# Covering a Mixed Greasy and Charged Sheet: Worked Questions on a Small Helical Binder

## The surface to be covered

The surface at stake is mostly β-strand, with a short helical edge. Greasy and aromatic side chains lie in its middle, and charged ones of both signs are scattered among and around them. A binder therefore has to bury oily surface while matching charge. The target is a DUF4878 domain-containing protein from Bacteroidales, and the binder is an 88-residue minibinder.

Both the structures and the rankings here come from computation; nothing was measured in the laboratory.

Target sequence: MANYATNIFHARTENKTDLDKIEAFLDDTFSEFTNRYGDSVDAEFSSRWVYPEEEIKKLVESLEDKDKVYIKILTYEFEDEYVSFRIFSQGEWKVKLVTE

Starting binder sequence: SEEAKEYLRELLERAREYFEEKSEKAGGSPSGREKKRKMERYFRLFSAFTLVFLEDIEEDPEEAELEVKDAEDRFDEFLERIDELDDQ

Computed backbone of the complex, before any changes:
């Protein structure tokens, strides 16, 4: 039986091609509705137990202009007290919080 | 900004007060103590979120509106979780 974590996703970039890729990836990978506005995409979606590291890594690897994209993702599962909070900016990941 | 940080601190205080109110109502029975434990877990998670959001506002003030929106959404979710336990 699978337990699911909730992901709160925000991304922003002036690169329209990358924003299109982000929106398409979220729609294709997680089957959740996304909200695109201006240079931003917001989404809420589920992942099995934890932060969906491999999927998000694939997304970031697909982007043309990684130095100019901002991604914030909060992942949590209340019953197991799991939290992961990560920001991608200036071409690198900054892990703000991860519970064991 | 200082305004955004103060608002998040107010949300944290409101969450603590709500947790304490509902936790006290749950009582001392075995089921009441289990409710208290779960409520405390949700409050600890919201506290952890809020502290990280405060830190991010310090590091990147230009994103304060995003952190405030996230804090509000997490606060609403916290209230809902507490209410569900309260209704059990």
């Amino acid at each position: 039986m699978a337990n699911y974590a909730t992901n709160i996703f925000h991304a922003r970039t002036e690169n329209k091609t990358d924003l299109d890729k982000i929106e398409a990836f979220l729609d294709d990978t997680f089957s959740e509705f996304t909200n695109r506005y201006g240079d931003s995409v917001d989404a809420e979606f589920s992942s099995r137990w934890v932060y969906p590291e491999e999927e998000i890594k694939k997304l970031v690897e697909s982007l043309e202009d990684k130095d100019k994209v901002y991604i914030k993702i909060l992942t949590y599962e209340f019953e197991d007290e799991y939290v992961s909070f990560r920001i991608f900016s200036q071409g690198e990941w900054k892990v703000k919080l991860v519970t064991e | 900004s200082e305004e955004a940080k103060e608002y998040l601190r107010e949300l944290l205080e409101r969450a603590r007060e709500y947790f304490e109110e509902k936790s006290e109502k749950a009582g001392g029975s075995p089921s009441g103590r289990e409710k208290k434990r779960k409520m405390e877990r949700y409050f600890r998670l919201f506290s952890a979120f809020t502290l990280v959001f405060l830190e991010d506002i310090e590091e990147d003030p230009e994103e304060a509106e995003l952190e405030v929106k996230d804090a509000e959404d997490r606060f609403d979710e916290f209230l809902e979780r507490i209410d569900e336990l309260d209704d059990q």

On the target, L74, Y76, F78, V83, F85 and L97 supply much of the greasy surface. R12, K72 and K96 bring positive charge; D42, E44, E79 and E81 bring negative charge. Binder and target both have an L74 and an F78, so the owner is always stated. The starting binder has no settled modelled placement on this surface. Each mutant below is compared with the template, the best design so far.

## Helix 3 at positions 66, 70 and 74

What does R74K do, swapping one long, positively charged side chain for another on binder helix 3? The mutant ranks about level with the template, which stays as it is. Neither residue has a reliable modelled contact, so the contacts can't explain the result. The likeness of the two side chains fits it.

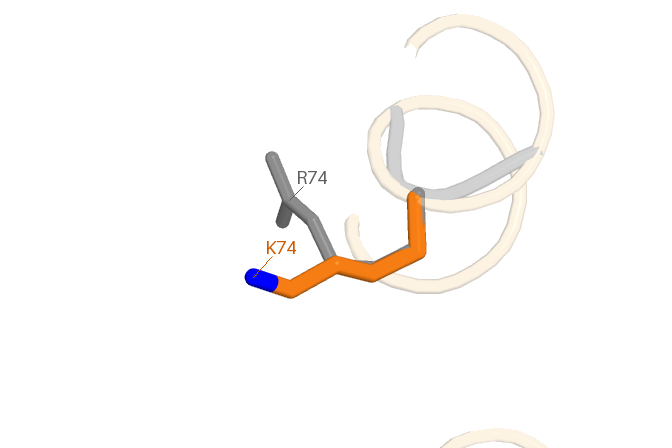
R74K, with the old binder laid onto the new pose, the old side chain in gray and the new one in orange; no target residue is close enough to be drawn. Here and below, any dashes link polar atoms that lie close in one sampled model; some don't hold up in repeat predictions, and the text doesn't count them.

Suppose helix 3 takes two changes together, L66K and D70L, so that one position gains a charge and the other loses one. How does the mutant fare? It ranks lower, and neither change is kept. Both positions lack a dependable placement before and after, so the contacts offer no reason and the two effects can't be separated.

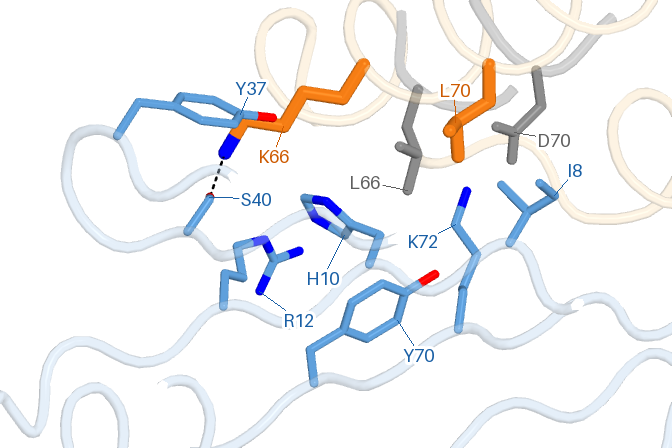
L66K and D70L, with target residues I8, H10, R12, Y37, S40, Y70 and K72.

What if L66H and R74L come together, putting a polar ring at one position and a greasy side chain at the other? This mutant ranks far higher and becomes the template. H66 now hydrogen-bonds to the target's H10 and K72 and packs against H10, while the binder's L74 packs on Y76. A polar group among polar neighbors and a greasy one on an aromatic ring probably both suit their places, but the pair shares the credit.

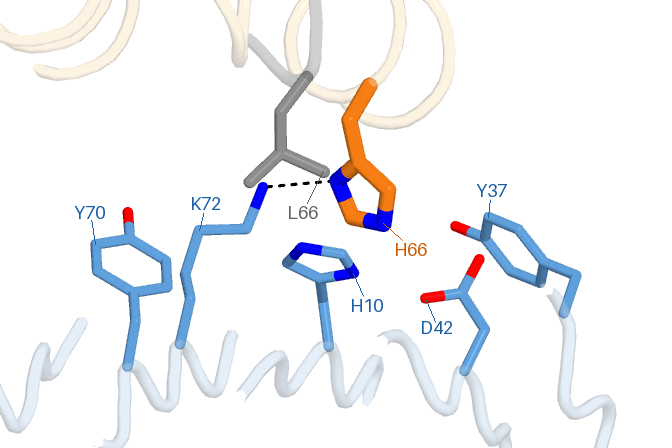
L66H, with target residues H10, Y37, D42, Y70 and K72.

## The acid at E63 and the middle of helix 2

E63 sits on helix 3, one turn before H66. What follows from E63K, which reverses its charge, combined with L74M? The modelled interface deteriorates badly, and the template stands. E63 had a salt bridge with R12 and packed on Y70; K63 keeps only the packing. M74 actually touches more, reaching the target's L74, Y76 and F78. Placing a positive charge near R12 is a likely cost, though the changes aren't separated. Helix 2 also loses the packing of A48 on L97 and V52 on K96.

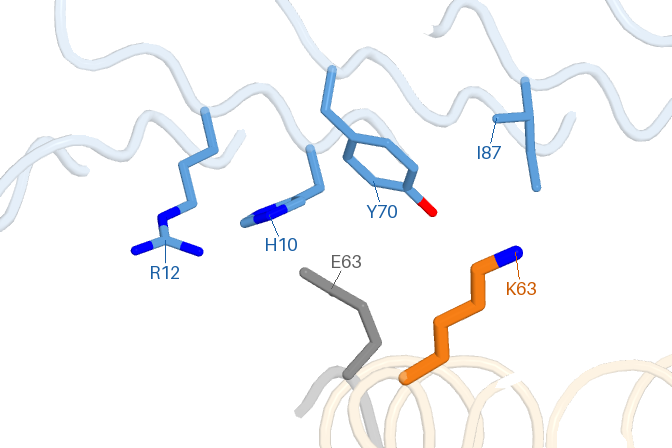
E63K, with target residues H10, R12, Y70 and I87.

Now E63A trims that side chain to a stub, while D60V, in the loop before helix 3, removes another acid. Does the binder tolerate both? The mutant comes out behind in the prediction and is dropped. A63 loses the salt bridge with R12 and only grazes Y70. Position 60 has no steady contact in either version, so the lost acid at 63 is the more visible suspect, but not a proven one.

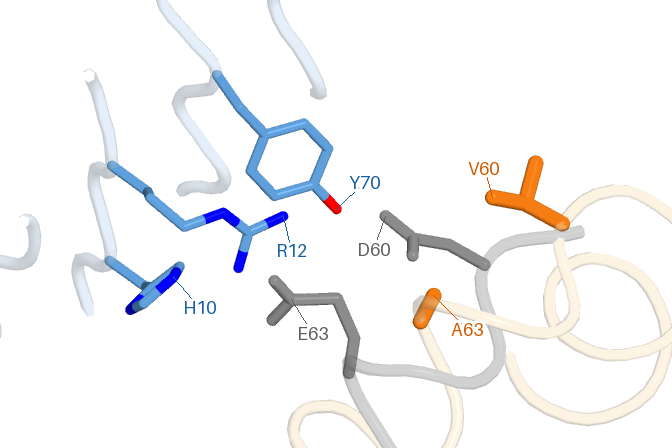
E63A and D60V, with target residues H10, R12 and Y70.

F49 lies on helix 2, facing the greasy strands. What happens with F49K, joined by E63N on helix 3? The pair is predicted to destabilize the complex strongly, so the template is unchanged. F49 had packed on the target's L74, Y76, V83, F85 and L97, and E63 had paired with R12. Neither new residue has a trustworthy placement. A charged lysine probably fits poorly in greasy surroundings, but N63 may share the blame.

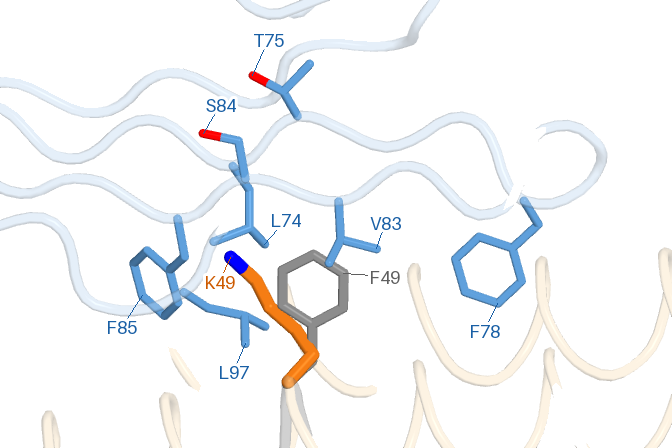
F49K, with the variant laid onto the earlier design's pose and target residues L74, T75, F78, V83, S84, F85 and L97.

Can a greasy side chain of similar length stand in for the acid? E63L tests position 63 alone. The mutant ranks lower, and E63 remains. L63 has no salt bridge with R12 and barely meets Y70. With no second change to confuse matters, the loss of charge pairing is a reasonable explanation.

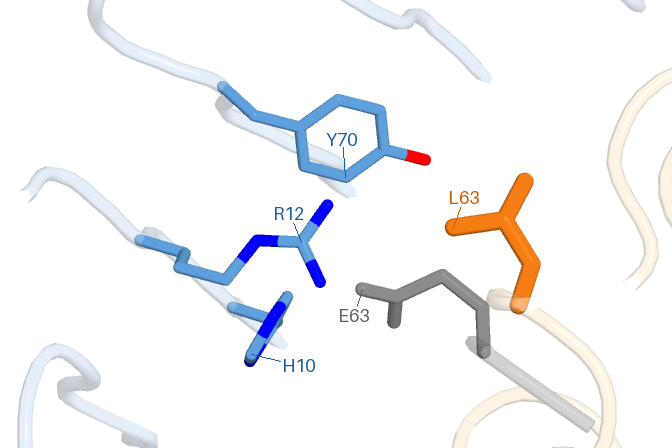
E63L, with target residues H10, R12 and Y70.

What if F49L replaces the aromatic ring with a smaller greasy side chain, while D73R reverses a charge on helix 3? The mutant ranks higher, and both changes enter the template. L49 keeps its packing on the target's L74, V83 and L97 but gives up Y76 and F85. R73, where D73 had no steady contact, packs on I8 and forms a salt bridge with E44. That new pairing of opposite charges may help, though the gain belongs to the pair. Some contacts made by A48, F53 and D70 disappear, while E63 gains a salt bridge with K72.

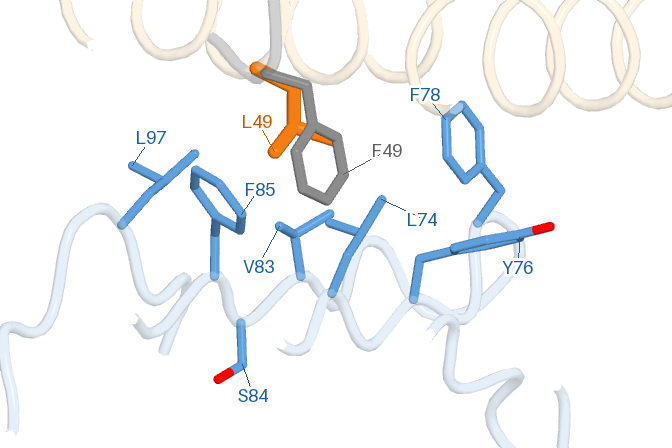
F49L, with target residues L74, Y76, F78, V83, S84, F85 and L97.

## Helix 2 across the strands and toward K96

Consider L49D, which puts an acid on the greasy strands, alongside E59Q, which neutralizes an acid near the end of helix 2. What is the result? The mutant ranks far lower, and the template holds. L49's packing on the target's L74, V83 and L97 goes, as does E59's salt bridge with K96, and neither replacement is placed reliably. Charge in a greasy setting is a probable problem, but the lost salt bridge could matter too.

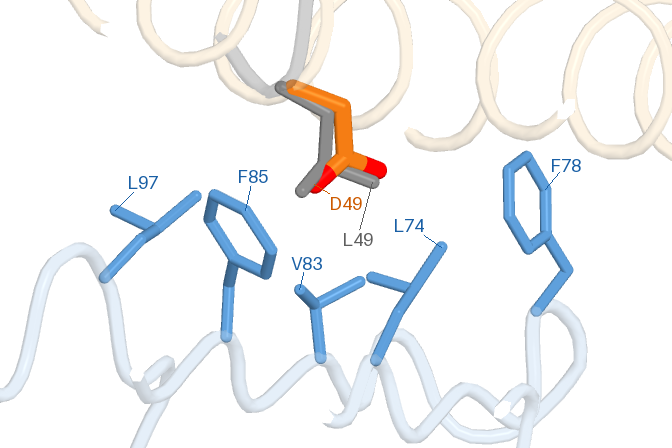
L49D, with the variant laid onto the earlier design's pose and target residues L74, F78, V83, F85 and L97.

Y42 sits near the start of helix 2, and E67 on helix 3. How do Y42H, a smaller ring, and E67D, a shorter acid, behave together? The modelled interaction gets weaker, and both are set aside. Y42 packed on F78 and E79, whereas H42 packs on E81. D67 keeps the salt bridge with K72 but loses the packing there. Reduced side-chain size may explain part of this. D56 also trades its salt bridge with K96 for one with K72.

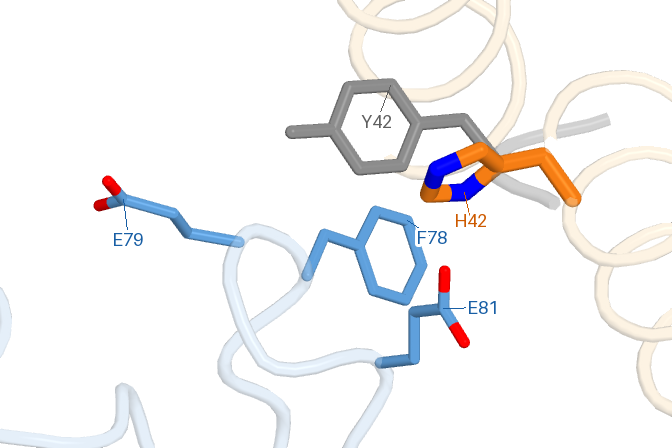
Y42H, with target residues F78, E79 and E81.

What does F53Y do, adding a hydroxyl to a helix 2 ring, when E62D shortens an acid on helix 3? The mutant is predicted to destabilize the complex, and the template carries on. Y53 still packs on F85, just as F53 did, and E62's faint touch on R12 vanishes. These small differences don't clearly explain the lower rank.

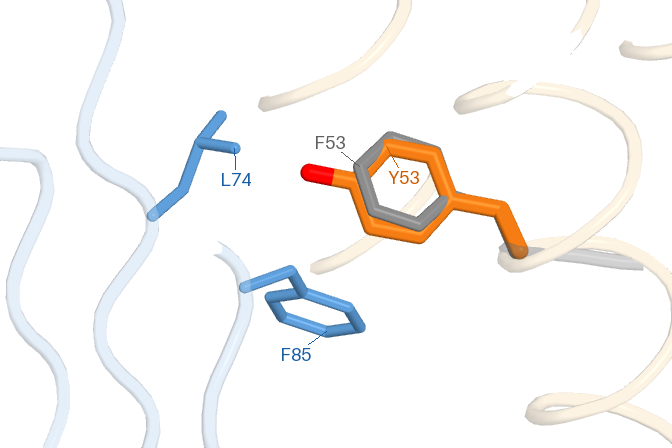
F53Y, with target residues L74 and F85.

Next come L45M, one flexible greasy side chain for another on helix 2, and D70E, a longer acid on helix 3. Do such mild swaps matter? The mutant ranks far lower, and neither is adopted. M45 keeps L45's packing on F78, E81 and V83 and adds Y76. D70's packing on the target's L74 thins to light touches on several residues. The contacts don't account for so large a drop.

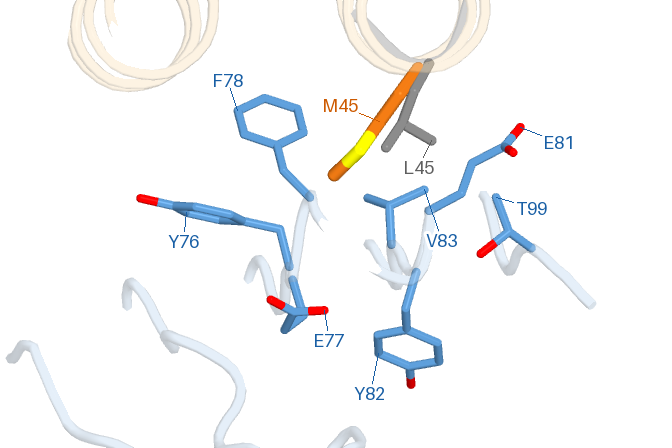
L45M, with target residues Y76, E77, F78, E81, Y82, V83 and T99.

Is methionine any different at position 49? L49M is a single change. The mutant and the template are nearly tied, and L49 stays. M49 packs on V83, F85 and L97, exchanging the target's L74 for F85. Both side chains are greasy and similar in size, which probably explains the tie.

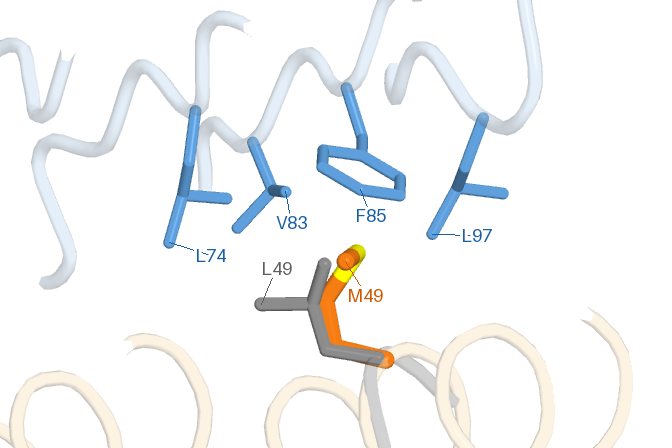
L49M, with target residues L74, V83, F85 and L97.

What if F53L removes a ring from helix 2 while E63R reverses the charge on helix 3? The mutant comes out behind, and the template is retained. L53 still packs on F85. R63 still packs on Y70 but loses E63's salt bridges with R12 and K72, both positively charged like itself. That mismatch is a plausible cause, not an isolated one. Elsewhere, D70 gains a salt bridge with K72, while D56 loses its own with K96.

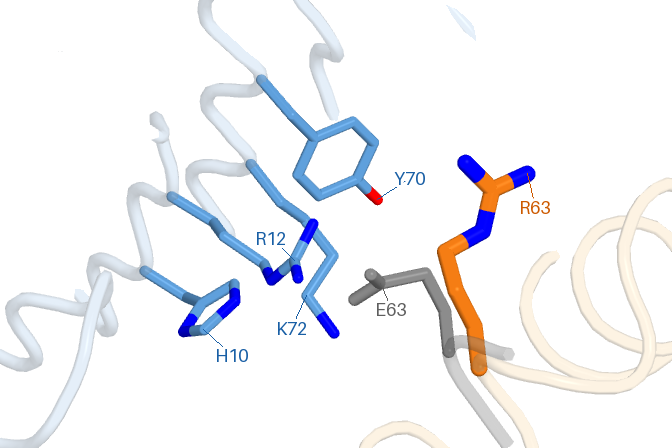
E63R, with target residues H10, R12, Y70 and K72.

D56, on helix 2, forms a salt bridge with K96. What happens when D56N removes its charge and nothing else changes? The modelled interface improves greatly, and N56 joins the template. A hydrogen bond to K96 replaces the salt bridge. Nearby, A48 packs on L97, F53 reaches the target's L74, and L49 trades that residue for F78. E63 keeps R12 but loses K72. Better packing along helix 2 may contribute, but the contacts don't fully show why losing a charge pair helps so much.

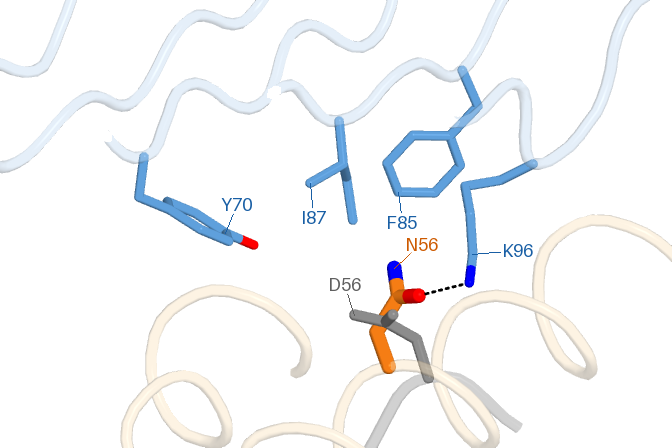
D56N, with target residues Y70, F85, I87 and K96.

## The L45 end of helix 2, and back to helix 3

How much does the length of a greasy side chain matter at position 45? L45V shortens it, alone. The mutant ranks lower, so L45 stays. V45 packs on the same F78, E81 and V83, but perhaps fills the space less well. Its neighbors shift as well: K38 and R41 lose salt bridges with E81, and K38's hydrogen bond to the backbone of E79 passes to R41. Y42 gains a hydrogen bond to E79.

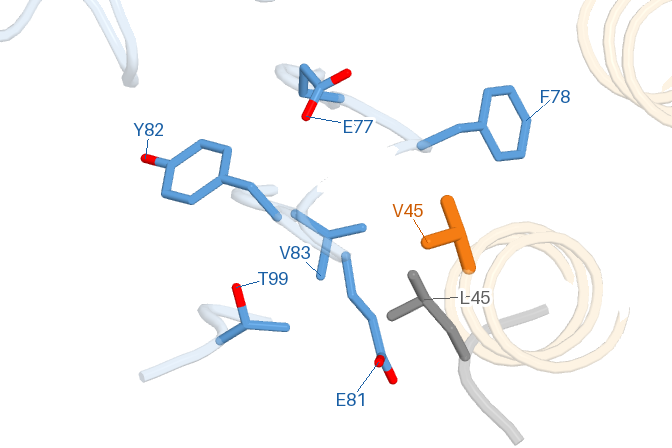
L45V, with target residues E77, F78, E81, Y82, V83 and T99.

Could extra greasy bulk one turn along make up for it? L45V is now paired with A48L. The mutant still ranks below the template, and neither change is taken up. L48 packs on L97, as A48 did, and the lost K38 and R41 salt bridges don't return. Added size at 48 brings no new partner that could offset the change at 45.

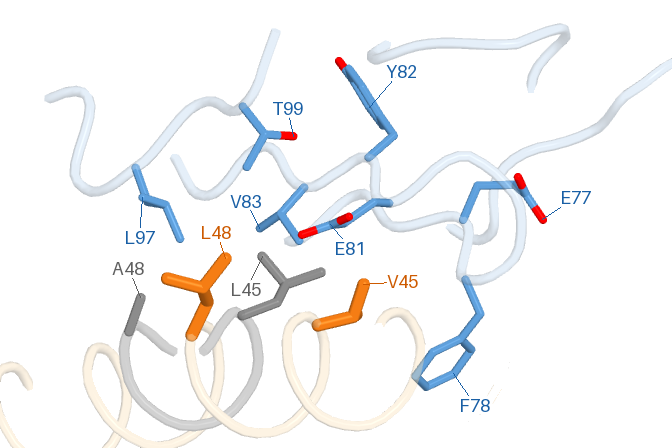
L45V and A48L, with target residues E77, F78, E81, Y82, V83, L97 and T99.

What if L45V comes instead with D70Q, which neutralizes an acid on helix 3? The modelled interaction weakens again, and the template persists. Q70 loses D70's salt bridge with K72 and only brushes I8, the target's L74 and F85. R44 gains a salt bridge with E81, while K38 and R41 lose theirs. Since L45V ranks lower by itself, the part played by Q70 remains open.

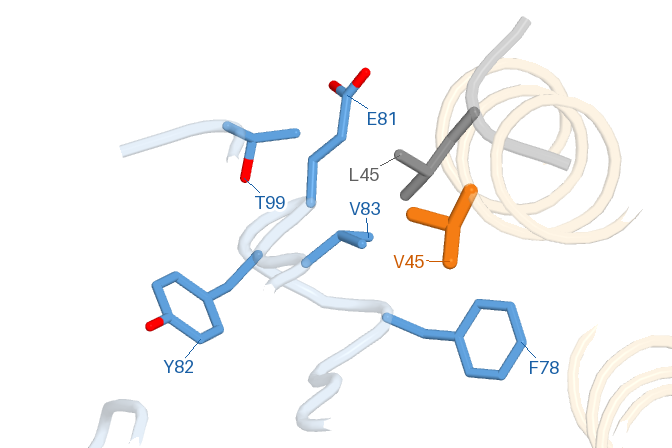
L45V, with target residues F78, E81, Y82, V83 and T99.

Finally, H66K returns to helix 3. Can a lysine do the histidine's job? It ranks about the same, and H66 stays. H66 hydrogen-bonds to H10 and Y37 and packs on H10. K66 keeps the packing and forms a salt bridge with D42. One set of polar contacts seems to stand in for the other.

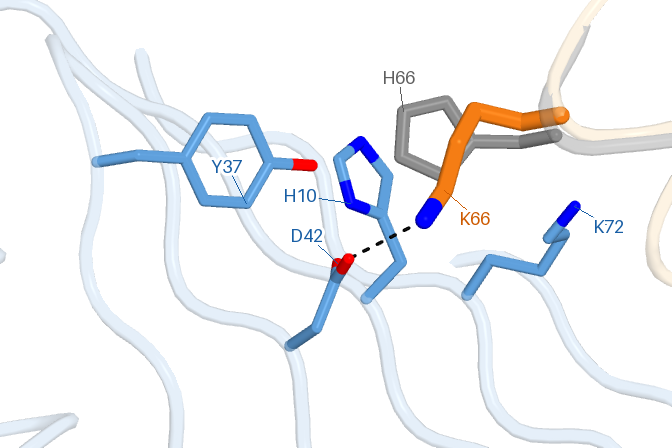
H66K, with target residues H10, Y37, D42 and K72.

The template at this point is the best design overall. It carries L66H, R74L, F49L, D73R and D56N, and it ranks far higher than the starting binder, now with a confident modelled interface.

Final binder sequence: SEEAKEYLRELLERAREYFEEKSEKAGGSPSGREKKRKMERYFRLFSALTLVFLENIEEDPEEAEHEVKDAERLFDEFLERIDELDDQ

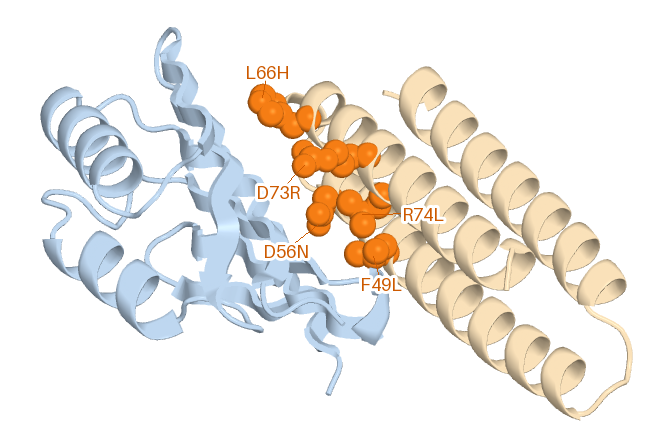
The whole final complex, with the target in pale blue, the binder in pale orange, and the side chains that differ from the start as orange spheres.

## What this target wants from a binder

The predictions favor a greasy face on helix 2. At position 49, leucine and methionine are nearly equal, while lysine and aspartate appear only in mutants that fall far behind, each with a second change. At 45, leucine is preferred to valine; methionine there also ranks far lower, but only together with D70E. F53 packs on the target's L74 and F85, and its tyrosine and leucine versions rank lower in pairs that leave the cause open.

Around that face, charge should be matched. Position 63 favors glutamate opposite R12: leucine alone ranks lower, and every other replacement tried there does too, though always in company. E67 and D70 pair with K72, and E55 and E59 with K96. Position 56 is a caution against simply adding acids, since asparagine is strongly favored over aspartate beside the same lysine.

Position 66 accepts histidine or lysine about equally in the settled pose, so a polar side chain that can pack on H10 suits it. Arginine at 73, facing E44, and leucine at 74, near the target's Y76 and F78, belong to favored pairs, so their separate worth is unproven. What to avoid, on these predictions, is charge on the greasy strands, loss of the acid facing R12, and a shortened side chain at 45.